The target was the polysaccharide biosynthesis domain-containing protein from Kickxellomycotina.

Target sequence: MLPTAEETANLQEIEMQWAVKAMTHAEVYMGILKAKPAKNIKLTQMDEDIYVDFRTEFPTLNIKNLNELEDFKSEAAKKKWRDFVAKYENYITDYNFGSLVRINSDEEYTEKNSMFVLRIQFLCIEIARLKEGYNNGFYEPSN

Starting minibinder: QLKFSGEAIVFFIRKLRDFSFFDDFFNPSNMPKMPLSPSEIDALIEALEEILKKNGSDPEVESQLKVLKKLKKK

The two are predicted to dock like this:
Amino acid sequence: MLPTAEETANLQEIEMQWAVKAMTHAEVYMGILKAKPAKNIKLTQMDEDIYVDFRTEFPTLNIKNLNELEDFKSEAAKKKWRDFVAKYENYITDYNFGSLVRINSDEEYTEKNSMFVLRIQFLCIEIARLKEGYNNGFYEPSN
Amino acid sequence: QLKFSGEAIVFFIRKLRDFSFFDDFFNPSNMPKMPLSPSEIDALIEALEEILKKNGSDPEVESQLKVLKKLKKK
Repeated sequence: MLPTAEETANLQEIEMQWAVKAMTHAEVYMGILKAKPAKNIKLTQMDEDIYVDFRTEFPTLNIKNLNELEDFKSEAAKKKWRDFVAKYENYITDYNFGSLVRINSDEEYTEKNSMFVLRIQFLCIEIARLKEGYNNGFYEPSN
Repeated sequence: QLKFSGEAIVFFIRKLRDFSFFDDFFNPSNMPKMPLSPSEIDALIEALEEILKKNGSDPEVESQLKVLKKLKKK
């Protein structure tokens, strides 16, 4: 069934909302990385549990530099992520929100260095980046 | 406050739309509404108007502006 003009406008509103909220979330998160040493940053009440679960399921995933196809879009990756994400549906309220992750952990959010993931995937990657030292370079002590 | 340029905003809206939604994981039509604040609406309008001024007519950007201006009047 073809969408009406009203349905098309509503979808555009939802798309703009999601893009803006994901971009705003990314700006806030980058601000946090710059304001506090990485060791002092907690993203959830479950950071330790998420990290252990993530590295059990994805022991060799290169969080320093993500590969969109290999790490997220291949059939094998999609199956693993589907099973993983389902575990958090009742524990992380916004687990399925659209979020932006940086592809190269050494760089900030730019068009080329950003990709969309689910919020729980963002949490996995960034908690691991915090714990494994890949986010240490952003902290800006008072100058 | 939003620090992304209007060009970045349009880029990410398009990337979200073009993103392959495998199954139900990342489908904008299934996501909850997250209303834009008045300041977010104002910033978006300014950014998109700047795009039209710099790049000329763009039906997609004009359509997005129409939606935002309607939201601003609420």

All structures and binding outcomes described here were computed, and none was measured.

## Trial 1: Positions 4 and 35

F4V+P35S ranked worse than the starting design, which remained the reference. In the binder's loops, Phe4 had rested against target Met23, and the backbone of Pro35 had hydrogen-bonded to target Lys21. The mutant could not be placed reliably, so its contacts were unknown. Valine has less reach than phenylalanine and serine is more flexible than proline, and either difference may have mattered.

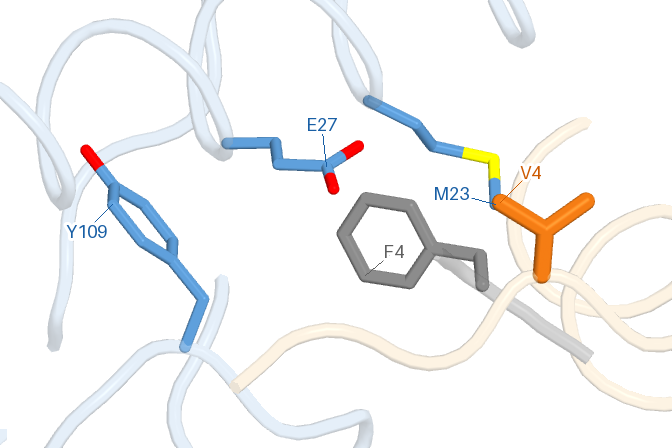
F4V beside target Met23, Glu27 and Tyr109, with the old side chain gray, the new one orange and target residues blue. Each close-up shows one of several predicted models, with close polar atoms joined by dashes; the text follows the consensus of the predictions, so the two can differ.

## Trial 2: Positions 4, 25 and 71

F4L+F25W+L71K ranked about level with the reference and was not kept. Binder Leu4 met target Val20 instead of Met23. At loop position 25, tryptophan kept target Arg82 but traded Trp81 and Leu118 for Val85. Lys71, in the binder's third helix, added a salt bridge to target Glu13, a reminder that a new charge pair need not bring a net gain.

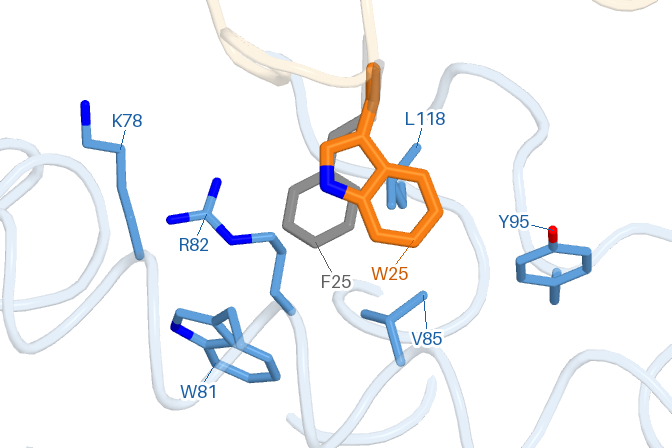
F25W among target Trp81, Arg82, Val85 and Leu118.

## Trial 3: Positions 9 and 31

With I9A+M31W, the binder was predicted to bind more weakly. Ile9 in its first helix had touched target Met23, while its loop residue Met31 had lain against target Trp18. No trustworthy complex emerged for the mutant. Alanine may have left a hydrophobic gap, or the added tryptophan may have crowded the loop.

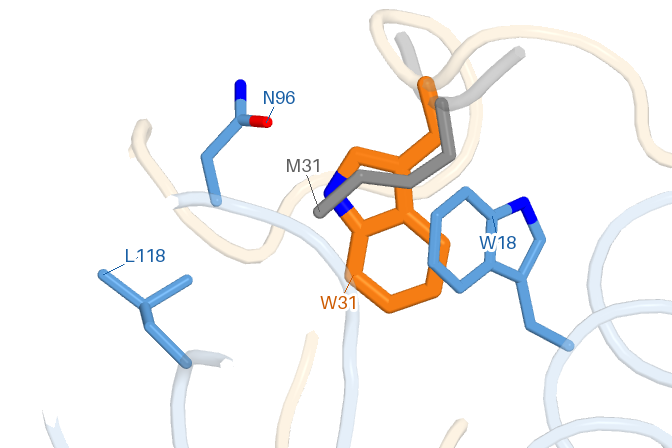
M31W near target Trp18, Asn96 and Leu118.

## Trial 4: Positions 3 and 33

K3E+K33A left the ranking essentially unchanged, and the reference stood. Binder Lys3 had only grazed target Glu27, whereas Glu3 lay against it and made a backbone hydrogen bond. Shortening binder loop residue 33 removed its contact with target Ile14. These effects may have cancelled, or both may have been small.

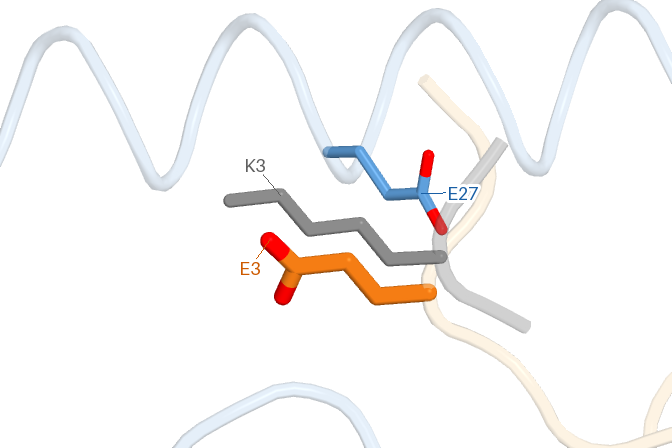
K3E next to target Glu27.

## Trial 5: Positions 22, 64 and 74

F22Y+Q64L+K74R ranked better and became the reference. Binder loop residue Phe22 had lacked a steady partner, but tyrosine, with its added hydroxyl, hydrogen-bonded to target Glu15. In the binder's third helix, Leu64 kept glutamine's contact with target Met16 while offering a nonpolar surface that plausibly suited methionine better. Binder residue 74 made no lasting contact in either form, so the other mutations were likelier contributors, though neither was tested alone.

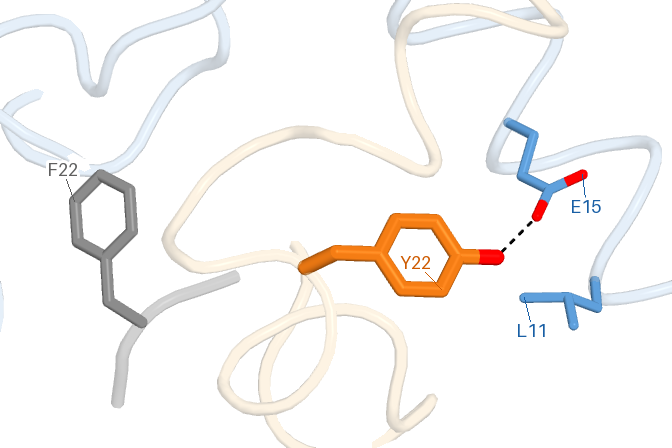
F22Y near target Leu11 and Glu15, with the old binder overlaid on the new pose.

## Trial 6: Positions 17, 64 and 74

R17M+L64A+R74K ranked far worse. Arg17, in the binder's first helix, had formed a salt bridge with target Glu15, which uncharged methionine cannot do. Alanine also offers much less surface than binder Leu64 had presented to target Met16. Either change could have been costly, but the mutant's position on the target was too uncertain to check.

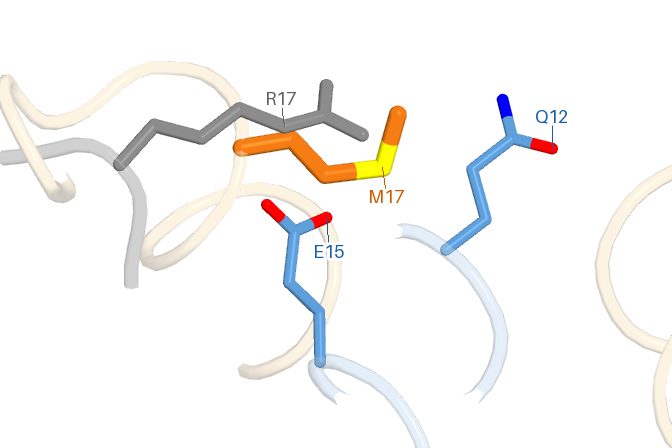
R17M beside target Gln12 and Glu15.

## Trial 7: Positions 7, 9 and 32

Weaker binding was predicted for E7Q+I9L+P32A. In the binder's first helix, residue 7 stayed at the fringe of target Glu111, residue 9 switched from target Met23 to Met16, and Phe12 lost touch with Glu111. In the binder's loop, Ala32 gave up proline's contact with target Phe97. Proline rings often sit well against aromatic rings, so that loss may have counted alongside the altered helix packing.

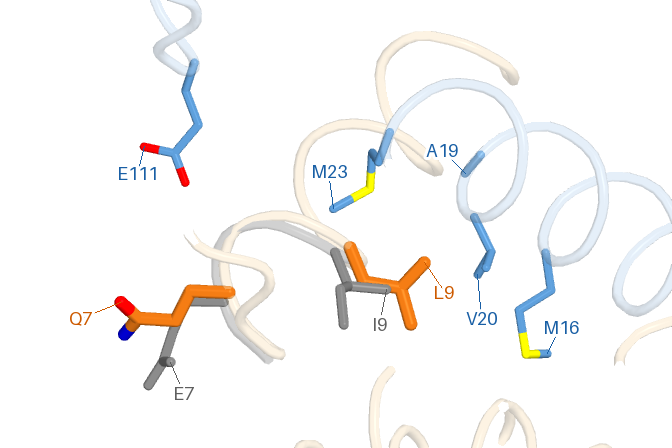
I9L and E7Q with target Met16, Met23 and Glu111.

## Trial 8: Positions 12, 20 and 35

F12L+S20D+P35A ranked worse. From the binder's first helix, Phe12 had reached target Met23, Leu100, Glu111, Ser114 and Phe116. Leucine no longer reached Glu111 or Ser114, suggesting that the larger ring filled this site better. In the binder's loop, Asp20 gained a salt bridge to target Lys73 and a backbone hydrogen bond to Arg82, and Ala35 retained the backbone bond to target Lys21, but these did not rescue the combination.

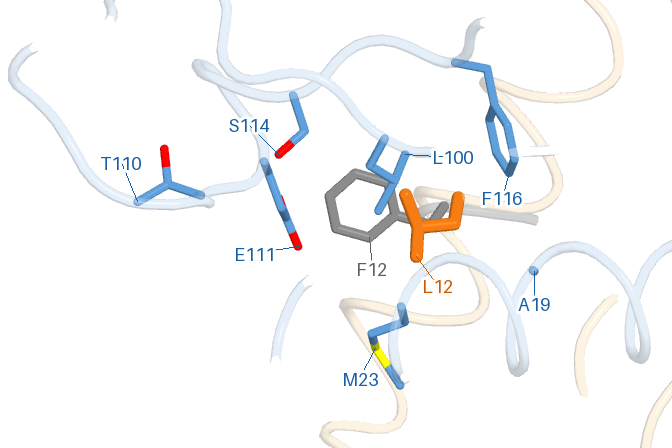
F12L among target Met23, Leu100, Glu111, Ser114 and Phe116.

## Trial 9: Positions 16 and 33

L16V+K33R was predicted to bind more tightly, and both mutations were carried forward. Although smaller than leucine, Val16 in the binder's first helix kept target Glu15, Trp18 and Phe116 and added Ala19. Binder Lys33 had only brushed target Gln17 in the reference, whereas Arg33 lay against target Ile14. Binder Pro32 also picked up target Asn96, consistent with a closer fit of the loop.

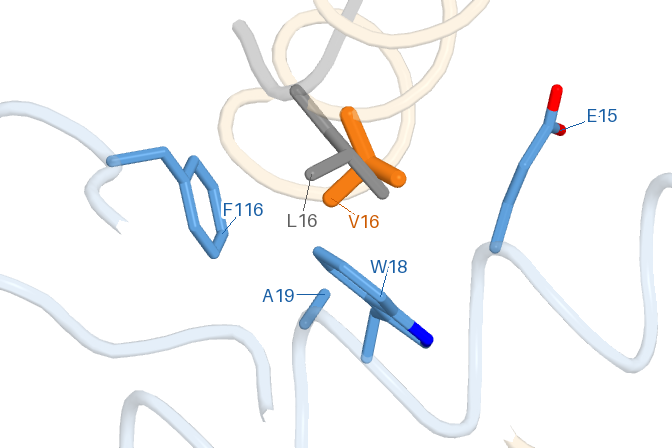
L16V with target Glu15, Trp18, Ala19 and Phe116.

## Trial 10: Positions 33 and 35

R33S+P35Y ranked worse than the new reference. Binder Ser33 lost target Ile14, while Tyr35 preserved the backbone hydrogen bond to target Lys21. Binder Phe25 and Pro32 also shed contacts. Losing Ile14 had been tolerated in trial 4, whereas every design replacing Pro35 ranked worse, so proline's restraint on the loop may have mattered more.

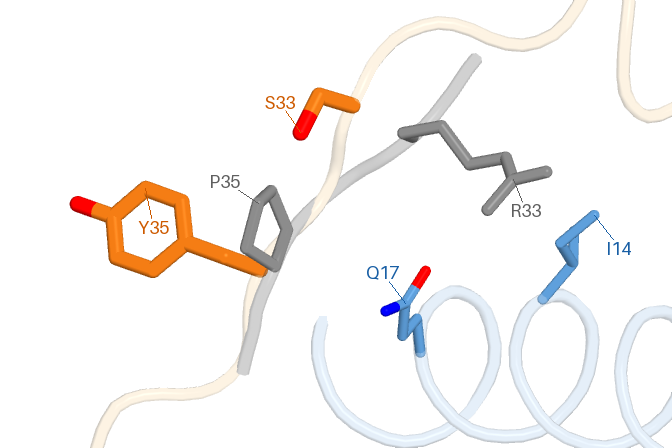
P35Y and R33S with target Ile14 and Gln17.

## Trial 11: Positions 8, 19 and 32

The prediction for A8Y+F19V+P32R was weaker binding. Tyr8, in the binder's first helix, added target Met23 to the existing Glu111 contact. In the binder's loop, however, Val19 lost phenylalanine's contact with target Trp18, and Arg32 lost proline's contacts with target Asn96 and Phe97. Reduced packing on these aromatic residues may have outweighed any gain from tyrosine.

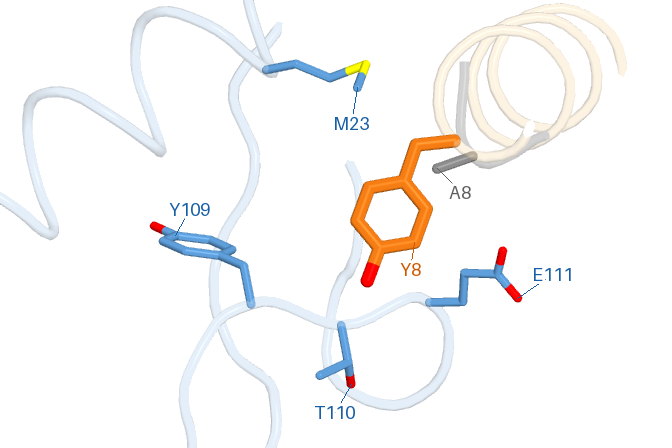
A8Y near target Met23, Tyr109, Thr110 and Glu111.

## Trial 12: Positions 8, 11 and 34

A8T+F11Y+M34K ranked better and replaced the reference. In the binder's first helix, Thr8 and Tyr11 stayed against target Glu111, and each added a hydrogen bond to it, Tyr11 to its backbone. In the binder's loop, Lys34 lost target Trp18 but kept Gln17, Lys21 and Phe97 and formed a salt bridge with Asp94. Lysine's hydrocarbon stem can stand in for much of methionine, so the shared benefit may have been adding polar bonds while preserving most packing.

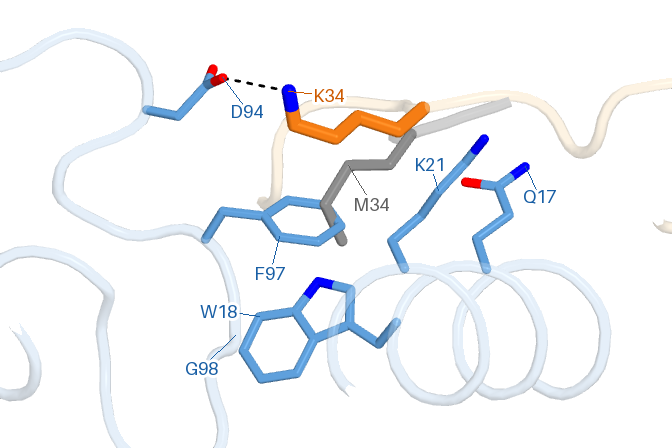
M34K among target Gln17, Trp18, Lys21, Asp94 and Phe97.

## Trial 13: Positions 9 and 25

I9L+F25M ranked worse. Binder Leu9 still touched target Met23, and Met25 added target Trp81 and Val85 to Arg82 and Leu118. Binder Tyr11 lost its hydrogen bond to target Glu111, but the contacts offered no clear explanation. Touching more residues did not guarantee a better design.

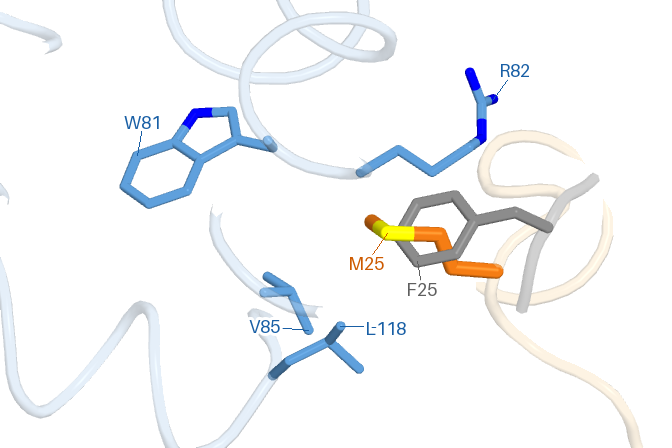
F25M with target Trp81, Arg82, Val85 and Leu118.

## Trial 14: Positions 11, 16 and 22

Y11R+V16F+Y22N ranked about the same and was set aside. Binder Phe16 kept all of valine's partners, and Asn22 replaced a tyrosine that hardly met the target in this reference. The binder lost the hydrogen bonds from positions 8 and 11 to target Glu111 and the salt bridge to target Asp94. Its Lys15 may have compensated by pairing with Glu111 and hydrogen-bonding to the backbone of target Ser114.

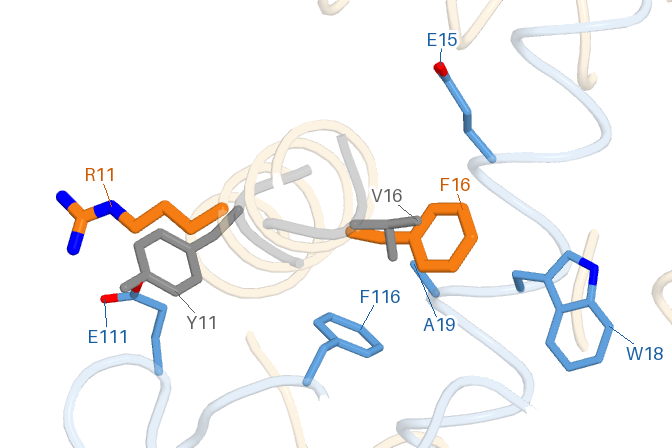
V16F and Y11R with target Glu15, Trp18, Glu111 and Phe116.

## Trial 15: Positions 11, 28 and 40

Y11F+P28A+E40Y was predicted to bind far more weakly. Binder Phe11 lacked the hydrogen bond to target Glu111, and loop residue Ala28 lost target Leu11. In the binder's second helix, Tyr40 stayed against target Val20 but exchanged a salt bridge with Lys21 for a hydrogen bond to Thr24. Since trial 14 had tolerated losing Tyr11, the missing proline or charge pair may have mattered more, though neither was isolated.

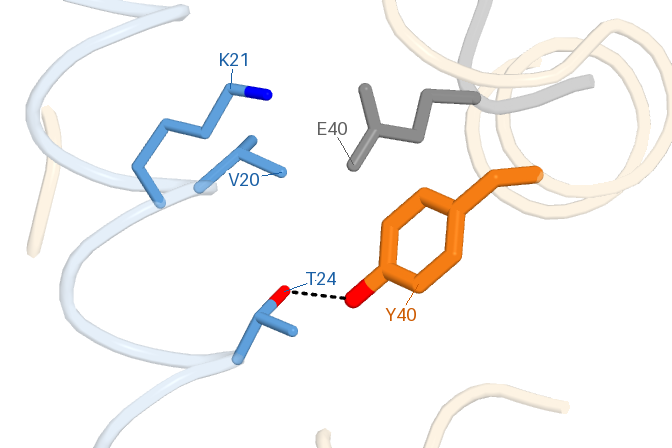
E40Y beside target Val20, Lys21 and Thr24.

## Trial 16: Positions 23 and 29

D23E+S29E ranked better and was adopted as the reference. Contacts at these binder loop positions did not explain why: Glu23 had no stable target partner, and Glu29 sat near target Glu7, a normally repulsive pairing. Elsewhere, binder Leu44 gained contact with target Met16, so an indirect adjustment was possible.

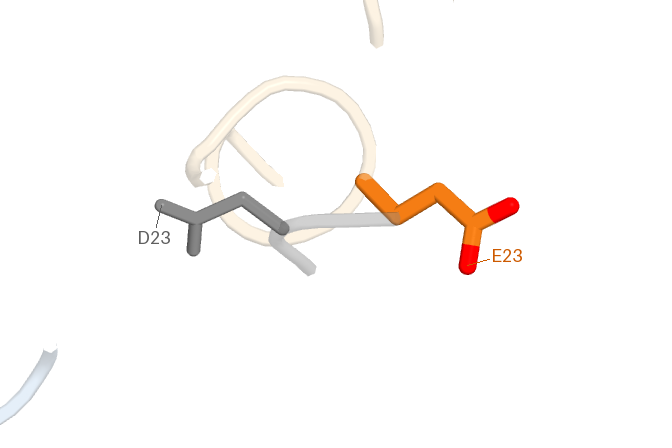
D23E with the old binder overlaid on the new pose and no target residue near enough to draw.

## Trial 17: Positions 13 and 33

I13N+R33N ranked far worse. Ile13, in the binder's first helix, had nestled against target Glu15 and Met16, and asparagine replaced that packing with a hydrogen bond to the Met16 backbone. Binder Asn33 lost target Ile14, and neighboring Lys34 lost its backbone bond to target Gln17. Stripping water from a polar amide is costly, so asparagine was plausibly a poor substitute for isoleucine, although the loop changes may also have contributed.

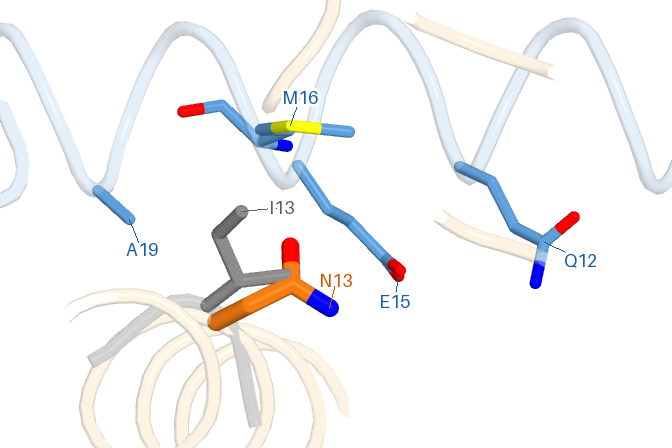
I13N near target Gln12, Glu15, Met16 and Ala19.

## The resulting design

The best design came from trial 16 and ranked far better than the start, with a confidently predicted interface. It carried A8T+F11Y+L16V+F22Y+D23E+S29E+K33R+M34K+Q64L+K74R.

Final sequence: QLKFSGETIVYFIRKVRDFSFYEDFFNPENMPRKPLSPSEIDALIEALEEILKKNGSDPEVESLLKVLKKLKKR

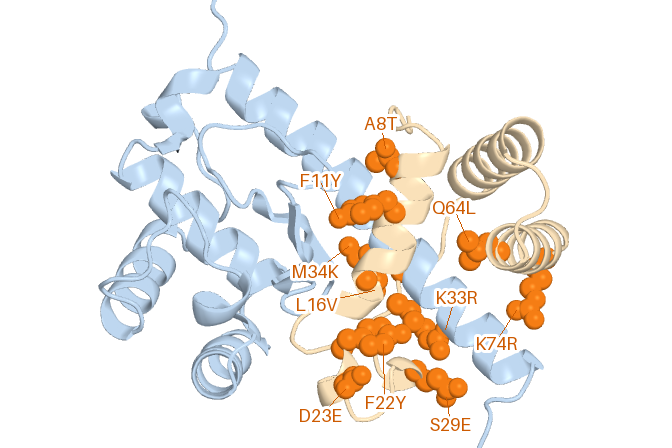
The final complex, with the target pale blue, the binder pale orange and side chains that differ from the start as orange spheres.

## What the predictions favored

The predictions favored nonpolar binder side chains over the target's Met16, Trp18, Met23 and Phe116. The binder's first helix supplied Ile9, a large ring at Phe12, Ile13 and a hydrophobic residue at 16, where size seemed negotiable. Its Phe19 and Met31 covered target Trp18, while its Leu44, Leu64, Val67 and Leu68 gathered around target Met16.

Around this core, the favored binder offered complementary polar groups: Arg17 and Tyr22 for target Glu15, Thr8 and Tyr11 for target Glu111, Lys34 for target Asp94, and Glu40 for target Lys21. The two tyrosines appeared replaceable in at least one combination. A long side chain at binder position 33 reached target Ile14, though alanine was once tolerated there.

Because mutations always came in groups, the cautions are inferences. The predictions argued against replacing the binder's Ile9 or its loop prolines at 28, 32 and 35, shrinking Phe12, Phe19 or Leu64, making position 13 polar, and removing the charges at 17 and 40. They favored keeping the hydrophobic core and prolines while adding hydrogen bonds and salt bridges around them.